Designing a helical minibinder against ribosome-binding factor A

How can a small helical protein grip a surface where greasy side chains, charges and exposed backbone lie side by side? That is the problem posed by bacterial ribosome-binding factor A, whose site spans helices, strands and loops. Covering its nonpolar groups releases water, but any polar group buried along the way needs a new partner.

The target sequence is: MAEYKRSQRVADLLQRVIAELLYRRVRDPRLARVTITGVDVTPDLRMARVYYCFVGTDEEKAPVADALERAKGFIRREVGLRVHLRYTPELVFHYDTSFEYSEKIDHLLRELRHDE

Our starting binder, 86 residues long, is: MKKLQKLLKKLKELEVKLRRNKNNKKKVKKILKEVAEIKKEIQKEFDKFMENPPKDEEDRENFVAMVQFLQIHVVKLFRKVKKLLQ

Predicted starting complex, target first:
């Protein structure tokens, strides 16, 4: 019970802190396009799964993921300075597939155009 | 910035429409189309921002924060619509 509430509180805090760090990094255009859509923290608080989407095309997916990986160390250090935990969680970035422009959405949009 | 505020208003209106019409799949599909168009408009505004970003740092930060806020609303709507159309 207490461990569950703590991990959720940490996840909520991490989401706010990481999102804030990203929009303050507007000087790096690759990161300016990233939106944090959720964070899950393991019960032991040692790892955080950070879900993201971005403004851009499918061709930009790999460069954005690469930019996040290169910035991971900096982001984790900044988190450690702002979030006073015994251990700063390791960050693992995951693209949020619920935001992905899927074949189903594109197909549905083409069907609506033809109805006219 | 005014364009993004209009897009946020549209997204909030679509959230209301979705709640009122969740059982009407034709209307839900129409809402999906409108959300997808708003997503394209956000992309266009972001592309303009990247081509000619504001000089003031606070203005740049506010723009990016608004885009992030819009994207979260888009994600929530896409998730709800996809679940309703399964």
């Amino acid at each position: 019970m207490a461990e569950y509430k703590r991990s959720q509180r940490v996840a909520d805090l991490l989401q706010r802190v990481i999102a804030e760090l990203l929009y303050r990094r507007v000087r790096d255009p690759r990161l300016a396009r990233v939106t944090i859509t959720g964070v899950d923290v393991t019960p032991d608080l040692r790892m955080a799964r950070v879900y993201y989407c971005f403004v851009g095309t499918d061709e930009e997916k790999a460069p954005v993921a690469d930019a996040l990986e290169r910035a991971k160390g900096f982001i984790r250090r900044e988190v450690g300075l702002r979030v006073h935990l015994r251990y700063t969680p390791e960050l693992v970035f995951h693209y949020d597939t619920s935001f992905e422009y899927s074949e189903k959405i594109d197909h549905l949009l083409r069907e609506l155009r033809h109805d006219e | 910035m005014k364009k993004l505020q209009k897009l946020l208003k549209k997204l909030k209106e679509l959230e209301v429409k979705l709640r009122r019409n969740k059982n009407n799949k034709k209307k839900v599909k129409k809402i999906l189309k409108e959300v997808a168009e708003i997503k394209k408009e956000i992309q266009k505004e972001f592309d303009k921002f990247m081509e000619n970003p504001p000089k003031d740092e606070e203005d740049r930060e506010n723009f990016v924060a608004m885009v992030q806020f819009l994207q979260i609303h888009v994600v929530k709507l896409f998730r709800k619509v996809k679940k309703l159309l399964q």

None of these binders has been made or assayed, so every structure and every effect on binding is a prediction. We compare each mutant with the parent, meaning the best design so far.

We begin with M50L, V67L and V75S, which together are predicted to weaken binding greatly. In the parent, the binder's Met50 rests against target Pro29, Val67 grazes target Val55, and Val75 lies against target Phe99. The mutant has no reliable placement. A serine hydroxyl may be a poor neighbor for that aromatic ring, but we cannot separate the replacements.

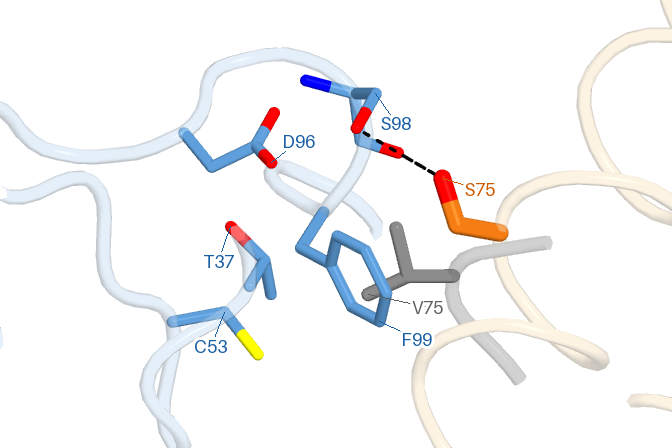
V75S near target Ser98 and Phe99, with the old side chain gray, the new one orange and target residues blue. Here and below, any dashes link polar atoms that lie close in one sampled model; some don't hold up in repeat predictions, and the text doesn't count them.

Combining K33T, Q71D and R79H is also predicted to destabilize the complex severely. The binder's Lys33 and Arg79 form salt bridges with target Glu116 and Asp96, while its Gln71 nestles among target Thr35, Cys53, Val55 and Phe99. No trustworthy arrangement emerges, perhaps because those bridges are given up and a carboxylate faces a largely nonpolar patch.

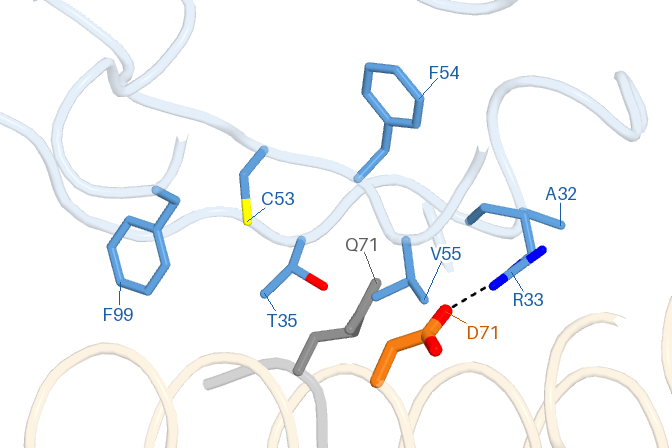
Q71D beside target Thr35, Cys53, Val55 and Phe99.

K29W, K40W and Q71L are jointly predicted to weaken binding. The binder's Lys29 only brushes target Leu112, and its Lys40 has no lasting partner. Leucine looks reasonable for the patch around binder position 71, but it arrives with two bulky tryptophans, and the docking is too uncertain to assign blame.

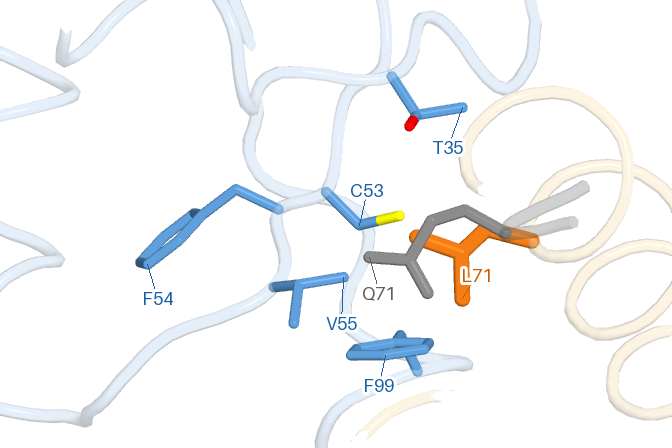
Q71L with target Thr35, Cys53, Val55 and Phe99.

K82E on its own is predicted to destabilize the complex. The binder's Lys82 donates a hydrogen bond to the backbone of target Ser98. Glutamate cannot do that, and it would bring negative charge toward an already acidic loop. This is an inference, since the mutant's position on the target is unresolved.

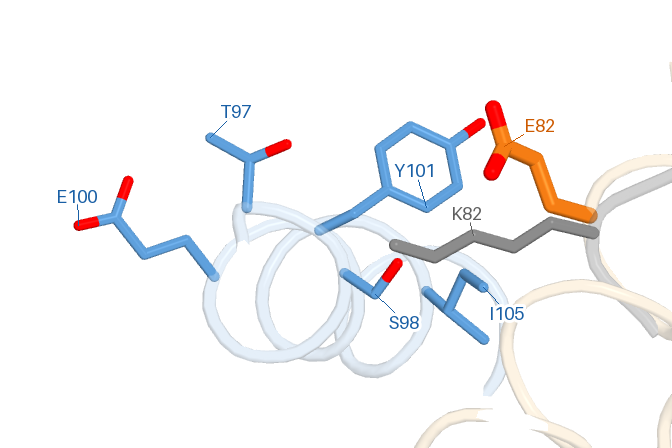
K82E near target Thr97, Ser98 and Glu100.

Now take A65K, which is predicted to strengthen binding greatly. Both alanine and lysine touch target Tyr23, though lysine offers the ring a longer hydrocarbon chain and a positive charge. Elsewhere, the binder's Leu32 gains target Ile105, and its Gln68 leaves Tyr23 and shifts its backbone hydrogen bond from target Val34 to Ala19. Binder Lys33 also nears target Arg113, a like charge. These contacts do not fully explain so large a gain. This mutant becomes the parent.

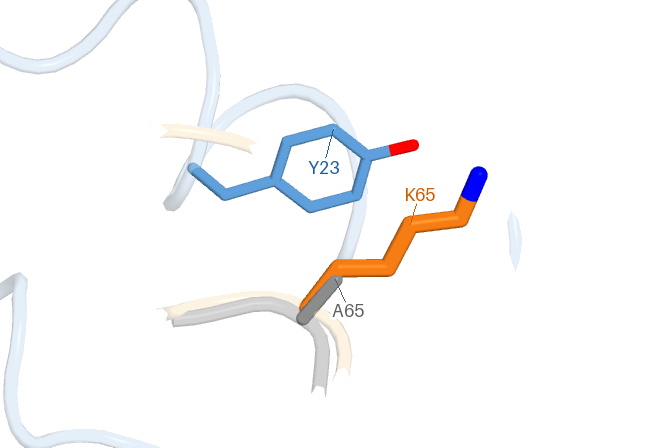
A65K beside target Tyr23.

With Q43Y, F46M and R79T, binding is predicted to weaken sharply. In the parent, binder Gln43 hydrogen-bonds to the backbone of target Gly56, Phe46 covers target Ala32, Arg33 and Val55, and Arg79 bonds to target Asp96 and Ser98. Losing the ring's broad face or arginine's charge could each matter, but the mutant yields no dependable structure to consult.

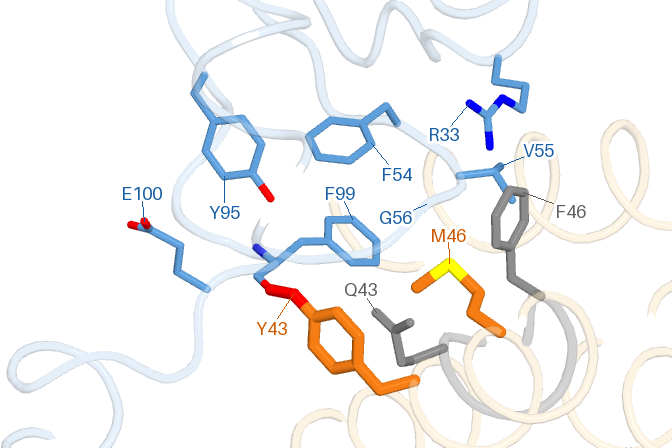
F46M and Q43Y near target Arg33, Val55 and Gly56.

The single replacement Q68M is predicted to destabilize the complex greatly. The binder's glutamine touches target Thr35 and hydrogen-bonds to the backbone of Ala19, whereas methionine leans against target Leu22 and Tyr23. The side chains are similar in length, so the likely lesson is that extra greasy contact does not repay the loss of an amide that satisfies the target's backbone.

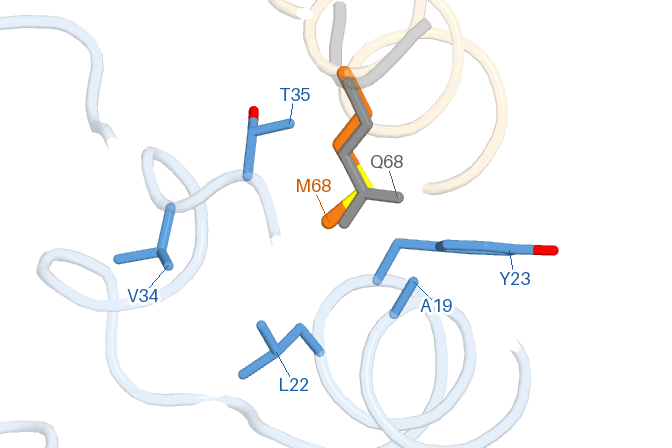
Q68M among target Ala19, Leu22, Tyr23 and Thr35.

I42M, Q68R and K82L are predicted to weaken binding substantially. Binder Ile42 only skims target Val55, and Lys82 now lies along target Tyr101. Arginine can donate hydrogen bonds, but it may be too long for the space that binder Gln68 occupies by target Ala19. With several replacements and no credible placement, that remains a guess.

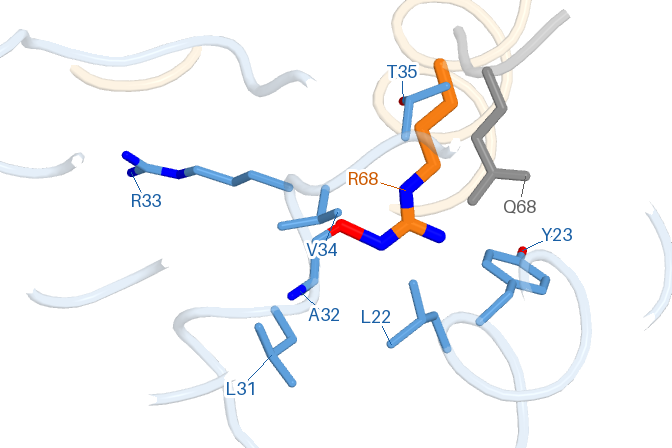
Q68R near target Tyr23, Val34 and Thr35.

For L32V, K33E and K40D, the prediction is a strongly destabilized complex. The binder's Lys33 and Lys40 sit near target Arg113 and Arg110, so reversing their charges looks attractive, yet neither acid finds a steady partner. The shorter Val32 keeps target Ile105 but loses Leu109, and binder Phe46 loses target Ala32. Binder Gln68 returns from target Ala19 to Val34, and Gln71 gains a hydrogen bond to target Thr35. The lost nonpolar contact may outweigh any relief from repulsion.

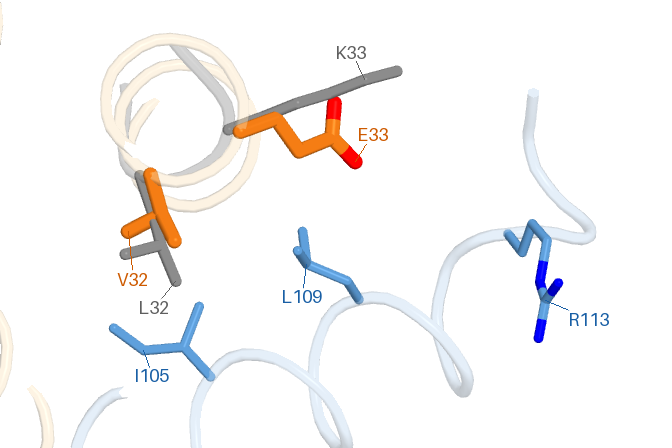
L32V and K33E facing target Ile105, Leu109 and Arg113.

Pairing K29V with K82R is predicted to strengthen binding. Binder position 29 moves from target Leu109 to Leu108 and Leu112, a natural setting for valine. Binder Arg82 leaves target Tyr101, touches Ile105 and hydrogen-bonds to the backbone of Thr97, Ser98 and Glu100, as its guanidinium group is well equipped to do. Binder Gln71, however, loses target Phe99. Either replacement could account for the gain, and both pass into the new parent.

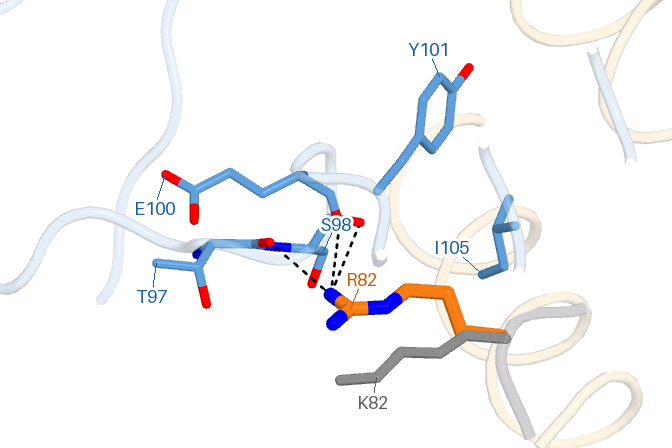
K82R with target Thr97, Ser98, Glu100 and Ile105.

K26S, E61D and Q71E are predicted to weaken binding drastically, leaving no well-defined complex. Binder Lys26 has no consistent partner, while Glu61 touches target Tyr23 and forms a salt bridge with Arg24, which a shorter acid might miss. Binder Gln71 meets target Thr35 and Val55, where glutamate, like aspartate earlier, would probably pay to shed its water.

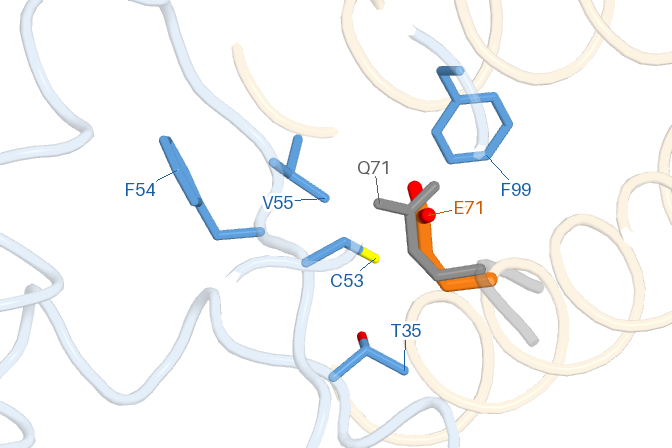
Q71E close to target Thr35 and Val55.

The combination of Q43H, Q71T and R82K is predicted to stabilize the complex. Binder His43 stays against target Val55 and Gly56 without glutamine's hydrogen bond. The compact, neutral Thr71 keeps target Thr35 and exchanges Val55 for Phe99. Binder Lys82 gives up arginine's backbone bonds and returns to target Tyr101, so those bonds appear dispensable. Binder Lys39 gains a hydrogen bond to the backbone of target Phe99, and Phe78 reaches target Ser102. A closer fit to this loop may explain the gain, and we carry all three forward.

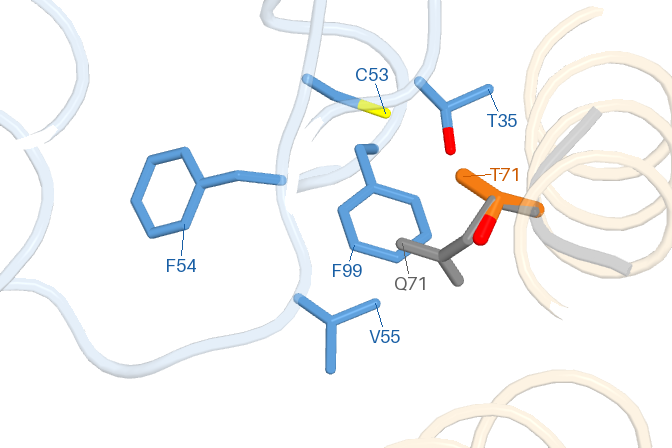
Q71T beside target Thr35, Val55 and Phe99.

R20K, F46Y and E61I are predicted to weaken binding. Binder position 20 stays out of contact. Tyr46 keeps target Arg33 and Val55 but loses Ala32, perhaps because its hydroxyl needs room, and Ile61 touches target Tyr23 and Arg24 without the salt bridge. Binder Gln68 again trades target Ala19 for Val34, and Arg79 loses its hydrogen bond to target Ser98, so the cost may be widely spread.

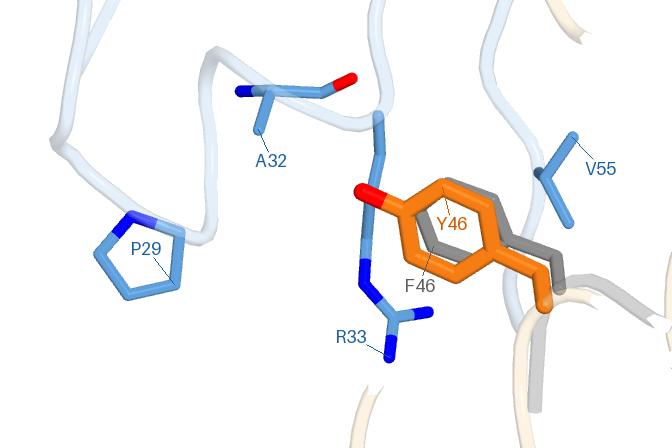
F46Y near target Ala32, Arg33 and Val55.

Making K65A and R79I together is predicted to destabilize the complex heavily, and the mutant cannot be placed with confidence. The first undoes the earlier beneficial replacement beside target Tyr23. The second removes the binder's salt bridge to target Asp96 and hydrogen bond to Ser98, neither of which isoleucine can form. Both plausibly contribute.

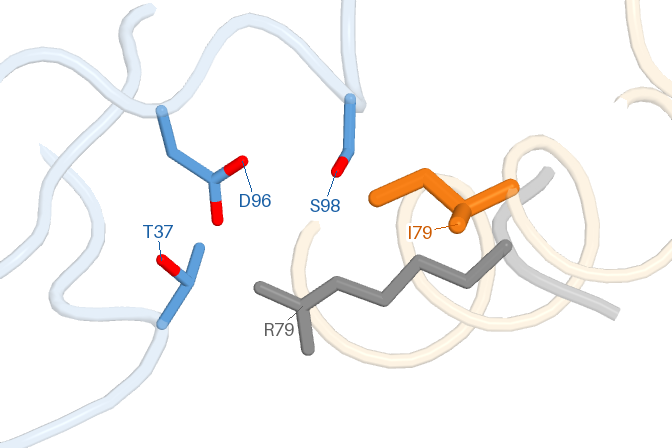
R79I, laid onto the parent's pose, with target Thr37, Asp96 and Ser98.

V74I is predicted to leave binding essentially unchanged. Either side chain sits against target Phe99, and the only new contact is a distant one, between binder Lys26 and target Glu116. The extra carbon seems to be tolerated without reward, and the parent keeps its valine.

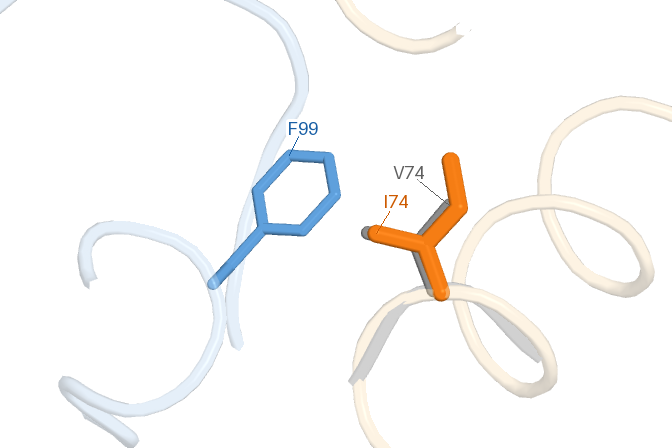
V74I against target Phe99.

L32Y, E61P and I72L are predicted to strengthen binding. Binder Tyr32 retains leucine's contacts with target Tyr101 and Ile105 and adds a hydrogen bond to the backbone of Ser102. Pro61, near the start of a binder helix where proline is readily accommodated, keeps target Tyr23 but releases Arg24, so that salt bridge from position 61 is evidently not essential. Binder Leu72 extends from target Thr35 to Thr37. No replacement can claim the gain alone, and all three are kept.

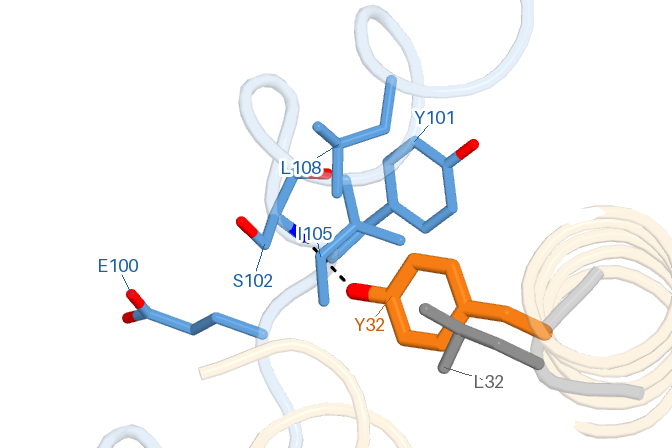
L32Y among target Tyr101, Ser102 and Ile105.

That mutant is the best design overall, predicted to bind far more strongly than the start and with a confidently modelled interface. It carries K29V, L32Y, Q43H, E61P, A65K, Q71T and I72L.

Its sequence is: MKKLQKLLKKLKELEVKLRRNKNNKKKVVKIYKEVAEIKKEIHKEFDKFMENPPKDEEDRPNFVKMVQFLTLHVVKLFRKVKKLLQ

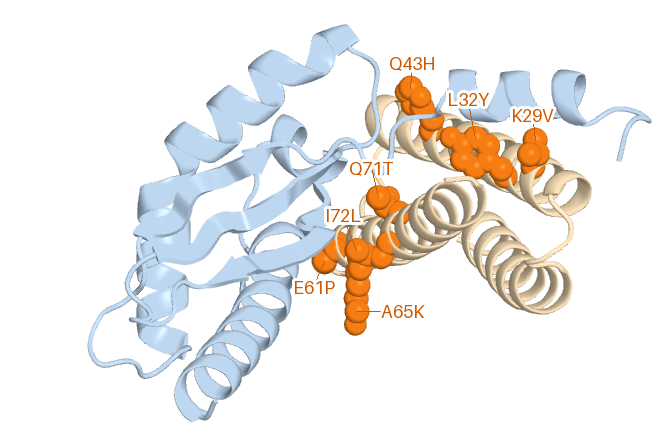
The whole final complex, with the target pale blue, the binder pale orange and the side chains that differ from the start as orange spheres.

So what does this target want? The clearest predictions come from single replacements. They favor lysine over alanine at binder position 65, beside target Tyr23, and glutamine over methionine at 68, where an amide can reach the target's backbone. At binder position 82 they disfavor glutamate, while both lysine and arginine appear in improved designs. Valine and isoleucine serve equally at 74.

The remaining preferences are less certain, because those replacements come in groups. The predictions favor a small, neutral Thr71 and nonpolar Val75 around target Phe99, Leu72 over target Thr35 and Thr37, and Phe46 over target Ala32 and Val55. They favor Val29 and Tyr32 against the target helix bearing Ile105, and Arg79 opposite target Asp96. What they suggest avoiding is an acid at binder position 71, a shorter side chain at 32, the loss of Arg79, and charge reversals whose only merit is removing a nearby like charge.